Side-chain substitutions in an antibody Fv against a DUF1878 family protein

The target is a DUF1878 family protein from Bacillaceae, possibly a single domain of it: MSKLEEERLATLEYYIDLLVKQMDGTRFPWDYLIIRGKLSRRDVQSIYDTCEELSKEMEKQKAEGFVTFSPLLLQFRHALPPGLPWEETINALHSQGLYISLMDEFHKLIKKK

The starting binder is an antibody Fv: VH: QVQLQESGPGLVKPSETLSLTCTVSGFSKSSYDWHWVRQAPGKGLEWLGVIKSSGYKIYNTPFTSRLTISVDTSKNQFSLKLSSVTAADTAVYYCARDRPVEGLHWGQGTLVTVSS VL: EIVLTQSPDFQSVTPKEKVTITCRASQSEDTLFHWYQQKPDQSPKLLIKHVSTLESGIPSRFSGSGSGTDFTLTINSLEAEDAATYYCQQDDFGVLTFGQGTKLEIK

Here is the predicted structure of the unmutated complex.
């Protein structure tokens, strides 16, 4: 990557920072978290893959009679990019209608604290 | 079945850079974390560092100034460079694949000897 | 920094007997915990996933248990092929720590 290309990218990041200051992060909290956390498309897809796998495992465990899913929350937390707040991520996914059943169970575990 | 194969020079001179590549063969599903671990002859396992599926890197503290881990996803390879080696860096070097809760799956290992 | 201390360092055991290996962590909240077997001149092999889940293909005589800072690997009826070095391992959000290892030999 040339120095000119690096300078263009830095300028674009600066413009994004300026735009984010003007955003209302409450309407699309997951999109806002993606931007603020500087998550790549690969990061986001990894999170979705994790949630899909955990949702399938949760339904399997429910069918086997399990009623609490603490290990799945731990797995979710360990799969997130470093520095991404895991409680905020759960809330953001839920608020944007993503993986609602899984996020509902995670909320129950958080509330027990 | 996914297999991991380490490759690189078996002998490295003191003060030079140790350079290894891990090639992943077979199929893979989902994103993985990729670790390097070493084992000096007759000793235990020593974790060197990881590149997480997100691209984030973490190095074990003693190695932060000498260690570089990188990945080339288009070639299913990841690499280790350890600069300024001494005889204390003589070890079997393992690459390992990880996914949270599932634990490490290890390569075959390659012995690197640091000697003049 | 997490430190894992295994006990014992070495044990000579009779076939068909029960073996217990312990691993103590200096702290463990919200971390992952695994067990590995390493035979001479081989790579480590995963035995137990996160405390108590057997890896596919591992005989049922192996079991794992524990919580908090204290974890145990149990071999209920030792076989000759179980002679190996065993490592506990903790995963703190990508930062790995290994125990010093426990070498089992057959009498």
């Amino acid at each position: 990557m040339s120095k000119l290309e690096e300078e263009r990218l830095a300028t674009l990041e600066y413009y994004i920072d300026l735009l984010v200051k003007q955003m209302d992060g409450t309407r699309f909290p997951w999109d806002y978290l993606i931007i603020r956390g500087k998550l790549s498309r690969r990061d986001v897809q990894s999170i979705y893959d994790t949630c899909e796998e955990l949702s399938k495992e949760m339904e399997k465990q429910k069918a086997e009679g399990f009623v609490t899913f603490s290990p799945l929350l731990l797995q979710f937390r360990h799969a997130l990019p470093p520095g991404l707040p895991w409680e905020e991520t759960i809330n953001a996914l839920h608020s944007q209608g993503l993986y609602i059943s899984l996020m509902d169970e995670f909320h129950k575990l958080i509330k027990k604290k | 079945q996914v297999q991991l194969q380490e490759s690189g020079p078996g002998l490295v001179k003191p003060s030079e850079t140790l350079s290894l590549t891990c090639t992943v063969s077979g199929f893979s599903k989902s994103s993985y974390d990729w670790h390097w671990v070493r084992q000096a002859p007759g000793k235990g396992l020593e974790w060197l560092g990881v590149i997480k599926s997100s691209g984030y890197k973490i190095y074990n503290t003693p190695f932060t100034s000498r260690l570089t881990i990188s990945v080339d996803t288009s070639k299913n390879q990841f690499s280790l460079k350890l600069s300024s080696v001494t005889a204390a860096d003589t070890a079997v070097y393992y690459c390992a694949r990880d996914r949270p809760v599932e634990g490490l799956h290890w390569g075959q290992g390659t012995l690197v000897t640091v000697s003049s | 920094e997490i430190v894992l201390t295994q006990s014992p360092d070495f044990q000579s055991v009779t076939p068909k007997e029960k073996v217990t290996i312990t691993c103590r962590a200096s702290q463990s909240e919200d971390t992952l915990f695994h067990w590995y077997q390493q035979k001479p001149d081989q790579s480590p092999k995963l035995l137990i996933k996160h405390v108590s889940t057997l890896e596919s293909g591992i005989p049922s005589r192996f079991s794992g248990s524990g919580s908090g800072t204290d974890f145990t690997l149990t071999i209920n009826s030792l076989e000759a092929e179980d002679a190996a070095t065993y490592y506990c391992q903790q995963d703190d959000f990508g930062v790995l720590t290994f125990g010093q290892g426990t070498k089992l030999e057959i009498k």

Binder residues carry the prefix H: for the heavy chain or L: for the light chain, and unprefixed residues belong to the target. Numbering runs sequentially along each chain. All structures and binding effects here are computed estimates that experiments would have to confirm.

The site is mostly helical. One stretch presents R42, D43, S46, D49, T50 and E53, and another presents L74, Q75, R77, H78 and A79, flanked by the loop residues P71, P81 and P82. In the starting design, the light chain gathers around L74, R77 and H78, while the heavy chain reaches E53, Q75 and P82. Each variant is built from the best design so far, the current lead, and compared with it.

1. The first variant combines H:R99N in CDR-H3 with L:L32T in CDR-L1. H:R99 forms a salt bridge with E53, and L:L32 rests against L74 and H78. It seems that this pair, when placed in the starting design, is unfavorable to predicted binding. The variant cannot be placed reliably on the target, so its contacts are unknown. Losing either the positive charge or the leucine's hydrophobic surface could be responsible.

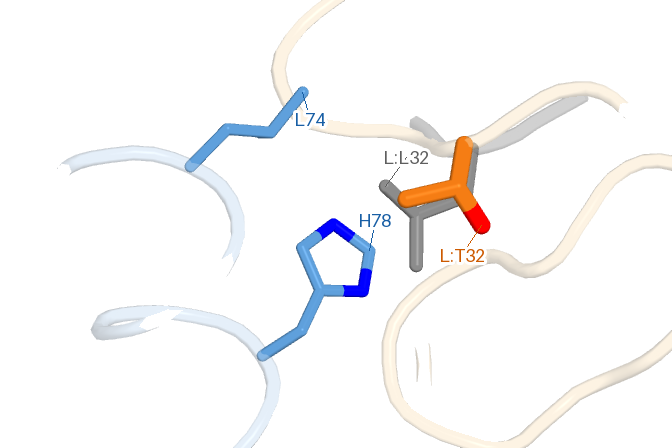
L:L32T is shown near L74 and H78, with the variant overlaid on the earlier pose, the old side chain gray, the new one orange and target residues blue. In every panel, a dashed line is a polar contact in that particular model; only those that persist from model to model count as bonds in the text.

2. Next, L:L32I alone replaces the leucine lying against L74 and H78 with its isomer. The mutant is expected to bind less avidly than the current lead, which remains the starting design. No dependable binding geometry emerges. Isoleucine is similarly hydrophobic but branches closer to the backbone, which suggests that shape matters at this position.

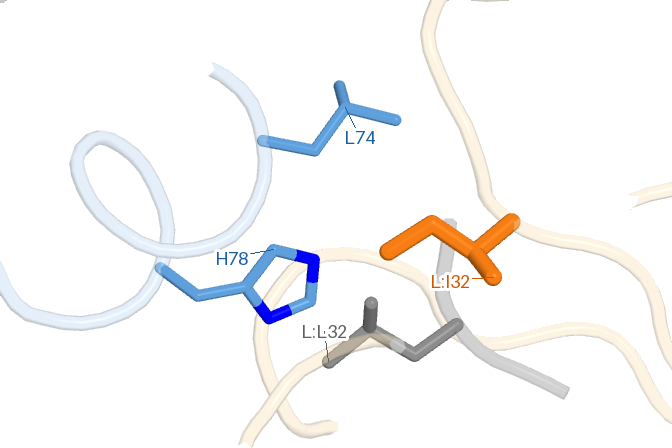
L:L32I is shown beside L74 and H78.

3. H:V101Y and L:T31M enlarge side chains in CDR-H3 and CDR-L1. H:V101 sits against Q75, while L:T31 only grazes L74 and H78. So, this variant versus the current lead: the variant is predicted to bind more weakly, and it is set aside. Its position on the target is uncertain. Crowding is a plausible cause, though either larger residue could produce it.

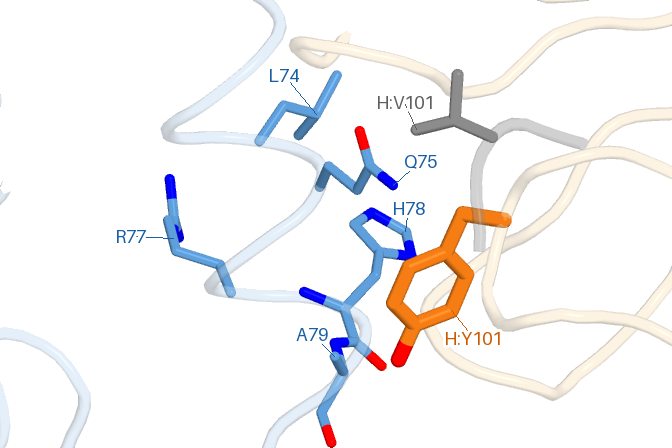
H:V101Y is overlaid on the earlier pose, with L74, Q75, R77, H78 and A79.

4. L:D91S and L:D92Y replace neighboring aspartates in CDR-L3, each in marginal contact with H78. Should both be made, recognition of the target is predicted to continue essentially unaltered, and neither is kept. The new residues still only skim H78, but the binder shifts. H:K52 gains a hydrogen bond to the H78 backbone, H:Y56 meets P81 and H:P100 meets Q75, while L:D30 loses its packing against R77 and L:L32 its packing against H78. These gains and losses may cancel.

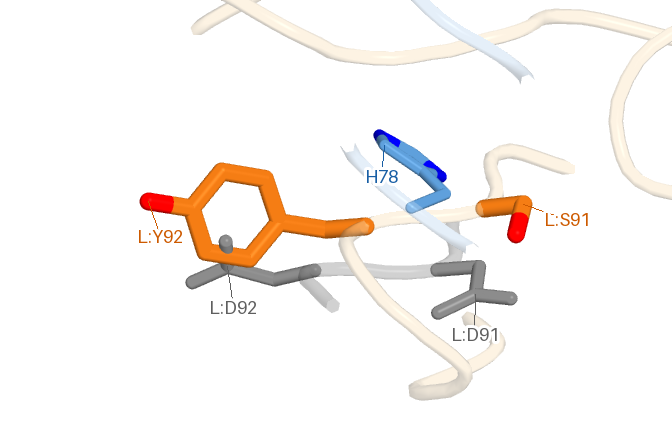
L:D91S and L:D92Y are shown with H78.

5. L:D91S is now paired with H:V101N. The aspartate lies at the fringe of H78, and the valine leans on Q75. It seems that these substitutions, when placed in the current lead, are favorable to predicted binding, and both carry forward. H:N101 settles against H78, while L:S91 stays peripheral. In CDR-H1, H:S30 now contacts S46 and hydrogen-bonds to D49, and H:S31 contacts R42, although H:Y56 leaves P82 and L:D30 loses its packing against R77. A polar residue may suit the surroundings of Q75 and H78 better than valine does, but removing the aspartate's charge could also contribute.

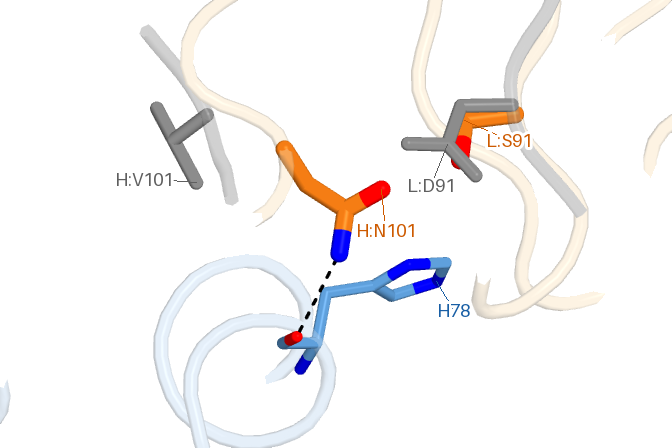
H:V101N and L:D91S are shown near H78, with the old binder overlaid on the new pose.

6. H:S30R puts a long, positive side chain where serine touches S46 and hydrogen-bonds to D49. The mutant is expected to bind much as the current lead does, so the serine stays. H:R30 forms a salt bridge with E53, H:Y56 regains P82, and L:F93 adds a backbone hydrogen bond to H78. However, H:S31 loses its contact with R42 and its hydrogen bonding to D43. The arginine appears to trade one set of interactions for another of similar value.

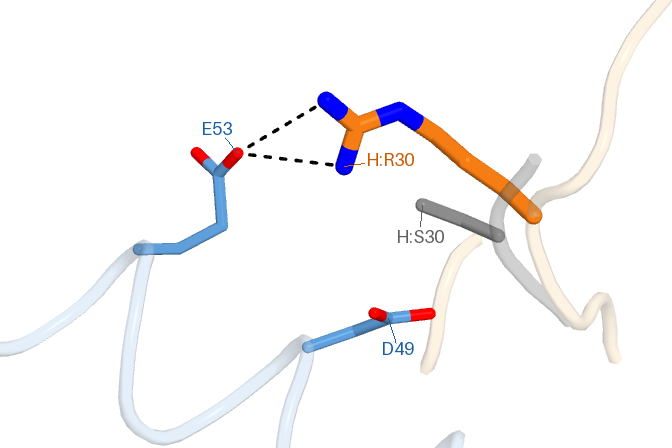
H:S30R is shown with D49 and E53, with the old binder overlaid on the new pose.

7. H:N101S shortens the residue resting on H78, and L:S91T adds a methyl group to a serine that hardly reaches that histidine. So, this variant versus the current lead: the variant is predicted to bind more tightly, and it takes over with both substitutions. H:S101 only brushes Q75 and H78, and L:T91 remains at the edge of H78. The binder shifts, so that H:K29 forms a salt bridge with E53 while approaching the target's like-charged K56, and H:S30 gains a backbone hydrogen bond to D49. Packing of H:S30 against S46 and of H:S31 against R42 is lost. Since the new side chains touch so little, the benefit probably comes from reseating the binder, and neither can be credited alone.

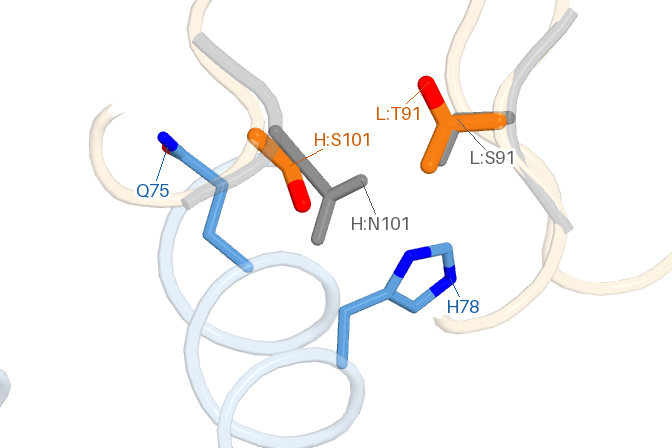
H:N101S and L:S91T are shown near Q75 and H78, with the old binder overlaid on the new pose.

8. H:K29S removes the lysine near the target's E53 and K56, while L:T31P replaces the threonine skimming L74 and H78. Should these substitutions be made, recognition of the target is predicted to deteriorate sharply, so both are dropped. The modelled complex is too uncertain to interpret. Proline restricts the backbone and might distort CDR-L1 between the contact residues L:D30 and L:L32, but its effect cannot be separated from the loss of the lysine.

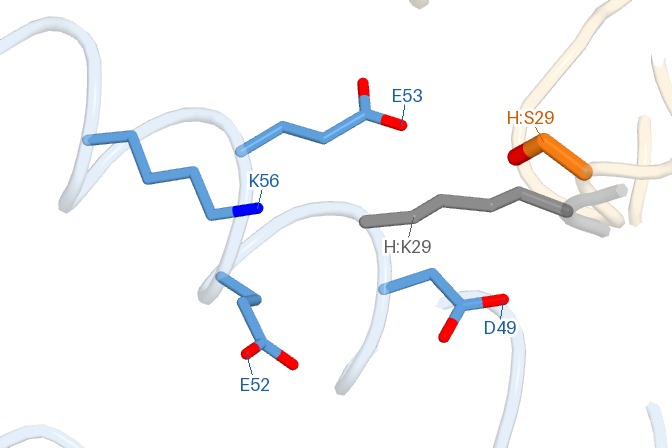
H:K29S is shown with the target's D49, E52, E53 and K56.

9. L:D30E is combined with L:H50K in CDR-L2. L:D30 lies against L74, forms a salt bridge with R77 and makes a backbone hydrogen bond to H78, while L:H50 contacts P71 and Q75. It seems that this pair is strongly unfavorable to predicted binding, and the current lead stands. No reliable placement is found. Glutamate keeps the charge but may be too long for the aspartate's arrangement, and a flexible, charged lysine may be a poor replacement for a compact ring. Either could account for the result.

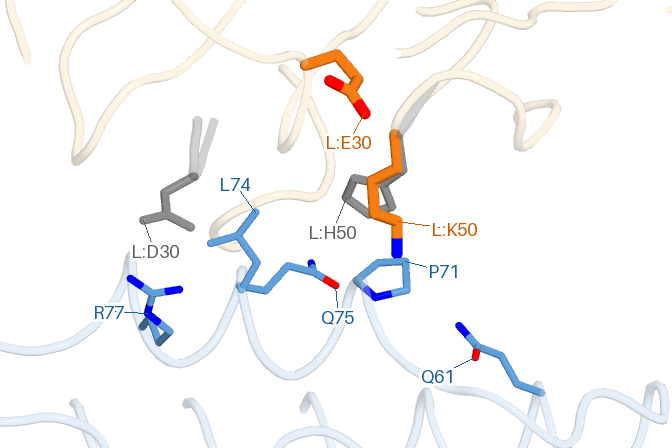
L:D30E and L:H50K are overlaid on the earlier pose, with Q61, P71, L74, Q75 and R77.

10. H:S101T and L:T31M enlarge lightly engaged residues, the serine near Q75 and H78 and the threonine near L74 and H78. The mutant is expected to bind less avidly than the current lead and is not retained. H:T101 presses against H78 and A79, whereas L:M31 remains marginal. The binder moves, bringing H:S31 to the R42 backbone and H:K52 to P82, but H:K29 loses E53, and the acidic H:E102 comes close to that glutamate. Charge repulsion may contribute. L:T31M is also present in variant 3, so neither loss can be assigned to bulk at heavy-chain position 101 alone.

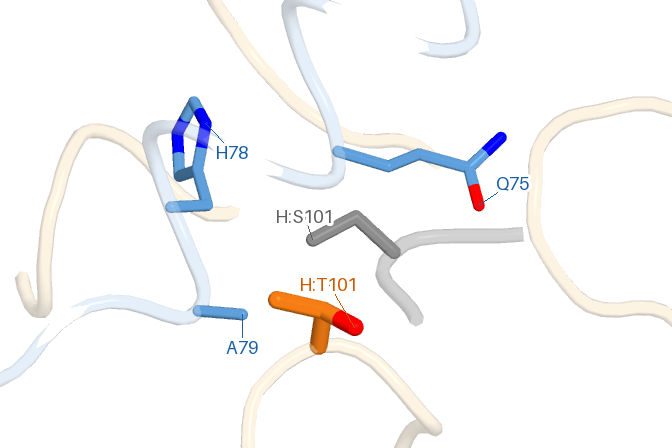
H:S101T is shown with Q75, H78 and A79.

11. H:S30H replaces a serine hydrogen-bonded to D49, and H:R99K replaces the arginine that lies against E53 and pairs with its charge. So, this variant versus the current lead: they are predicted to bind about equally, and nothing carries forward. H:K99 preserves both the packing and the salt bridge, suggesting that either positive side chain can serve. H:H30 only grazes E53, but H:S31 takes up hydrogen bonding to D49, which may compensate. H:K29 loses E53 and H:K52 loses its hydrogen bond to the H78 backbone, without an evident net cost.

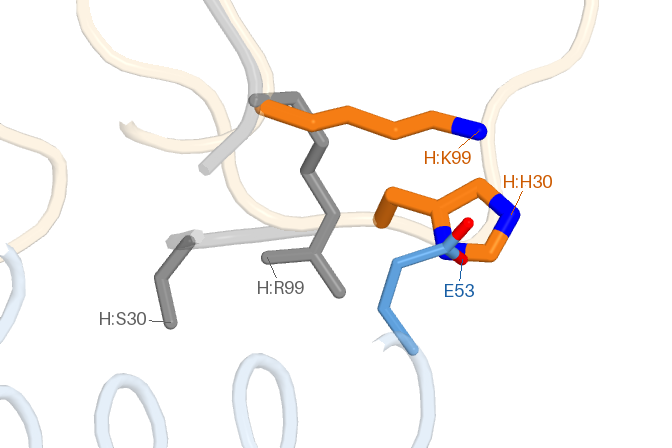
H:S30H and H:R99K are shown near E53, with the old binder overlaid on the new pose.

12. H:R99H changes the same partner of E53, this time alongside L:F93G in CDR-L3. L:F93 lies across R77 and H78 and makes a backbone hydrogen bond to H78. Should both substitutions be made, recognition of the target is predicted to deteriorate greatly, and the current lead is unchanged. The variant has no trustworthy bound orientation. Histidine is shorter than arginine and mostly uncharged at neutral pH, while glycine removes the aromatic ring entirely, so the interface may lose support on both chains at once.

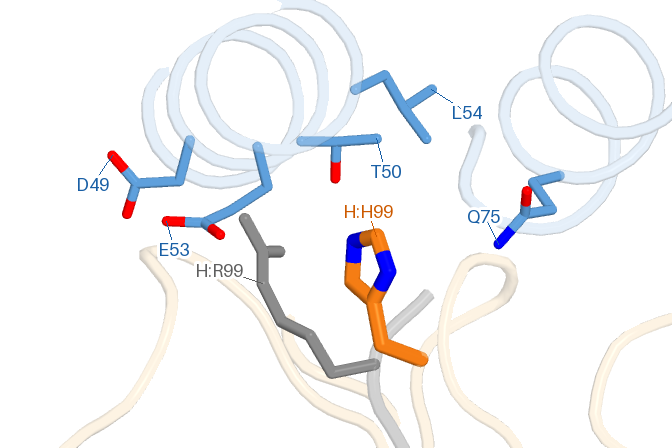
H:R99H is overlaid on the earlier pose, with D49, T50, E53, L54 and Q75.

13. H:Y56R is a single substitution in CDR-H2, where the tyrosine rests on P82. It seems that this arginine, when placed in the current lead, is favorable to predicted binding, and it is kept. H:R56 maintains the contact with P82 and adds a salt bridge with D43. Its long side chain probably supplies the packing surface while delivering a charge to the acid. The H:K29 bridge to E53 disappears, along with that lysine's closeness to the target's K56 and the H:S30 backbone hydrogen bond to D49, so those contacts appear dispensable.

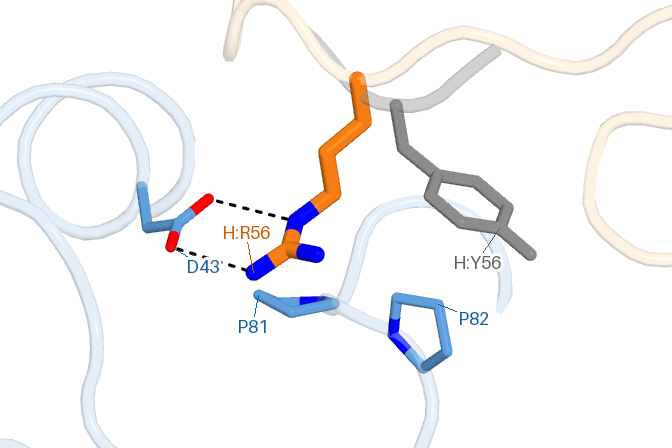
H:Y56R is shown with D43, P81 and P82.

14. H:K52R exchanges one positive residue for another in CDR-H2, where the lysine now makes only slight contact with H78. The mutant is expected to bind far less avidly than the current lead, so the lysine stays. H:R52 gains a hydrogen bond to the H78 backbone, and the contacts do not explain the loss. Even a conservative substitution that adds an interaction can be costly.

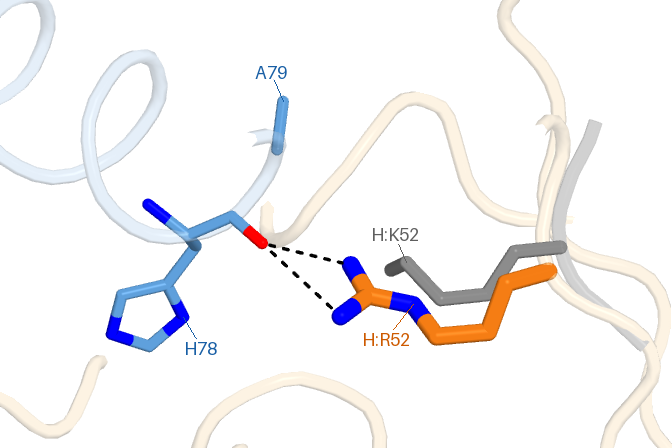
H:K52R is shown beside H78 and A79.

15. H:S31R replaces the CDR-H1 serine that now sits against D49. So, this variant versus the current lead: their predicted binding is about the same, and the serine is retained. H:R31 keeps the contact and adds a salt bridge with D49. The attraction may be offset by the cost of stripping water from the charges and immobilizing a long side chain.

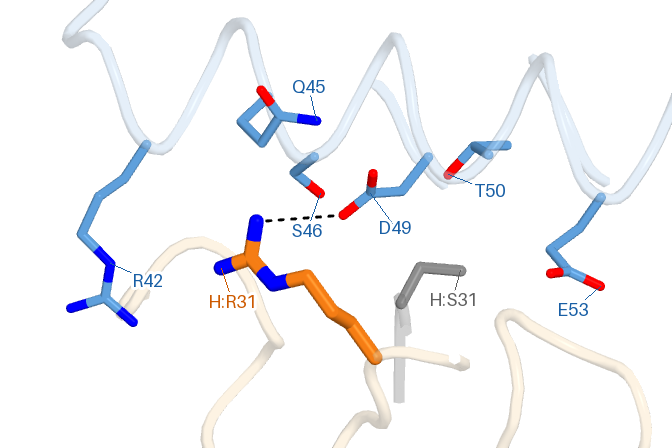
H:S31R is shown with R42, Q45, S46, D49, T50 and E53.

16. H:K52R and L:L32I are made together. The lysine scarcely reaches H78, while the leucine nestles against L74, Q75 and H78. Should both be made, recognition of the target is predicted to deteriorate severely, and neither is adopted. H:R52 again hydrogen-bonds to the H78 backbone, and L:I32 touches the same residues as leucine, but L:D30 loses its packing against L74. Variant 14 suggests that the arginine alone could account for a loss this large, leaving the isoleucine's share unclear.

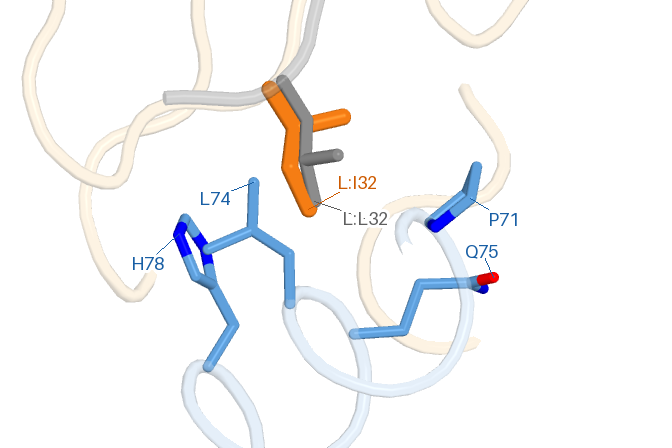
L:L32I is shown with P71, L74, Q75 and H78.

The best design overall is variant 13, which differs from the start by H:Y56R, H:V101S and L:D91T: VH: QVQLQESGPGLVKPSETLSLTCTVSGFSKSSYDWHWVRQAPGKGLEWLGVIKSSGRKIYNTPFTSRLTISVDTSKNQFSLKLSSVTAADTAVYYCARDRPSEGLHWGQGTLVTVSS VL: EIVLTQSPDFQSVTPKEKVTITCRASQSEDTLFHWYQQKPDQSPKLLIKHVSTLESGIPSRFSGSGSGTDFTLTINSLEAEDAATYYCQQTDFGVLTFGQGTKLEIK

It is predicted to bind far better than the starting design, with moderate confidence in the modelled interface.

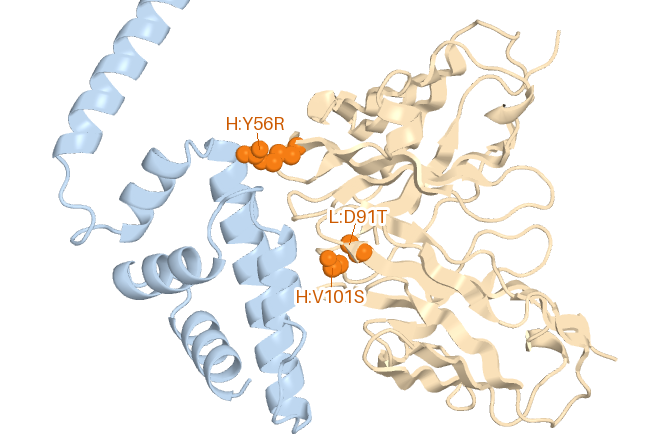
The whole final complex is shown with the target pale blue, the binder pale orange and the side chains of H:Y56R, H:V101S and L:D91T as orange spheres.

Against this target, the predictions favor well-placed positive charges on the heavy chain. H:R56 reaches D43 while covering P82, and H:R99 pairs with E53, a role that lysine also appears able to fill. Around them, H:S53 and H:S54 hydrogen-bond to R42, H:S53 also to S46, and H:P100 and H:E102 to Q75. On the light chain, the predictions favor keeping the close fit around L74, R77 and H78, with a short acid at L:D30, leucine at L:L32 and an aromatic ring at L:F93. Small, neutral, polar residues at H:S101 and L:T91 are favored as a pair.

The clearest substitutions to avoid are H:K52R and L:L32I, each predicted to weaken binding on its own. Methionine or proline at L:T31, lysine at L:H50 and loss of the charge at H:R99 are also suspect, though they appear only alongside other changes. Arginine at H:S30 or H:S31 adds a salt bridge without a predicted gain, so a new contact is best judged by what happens to the whole interface.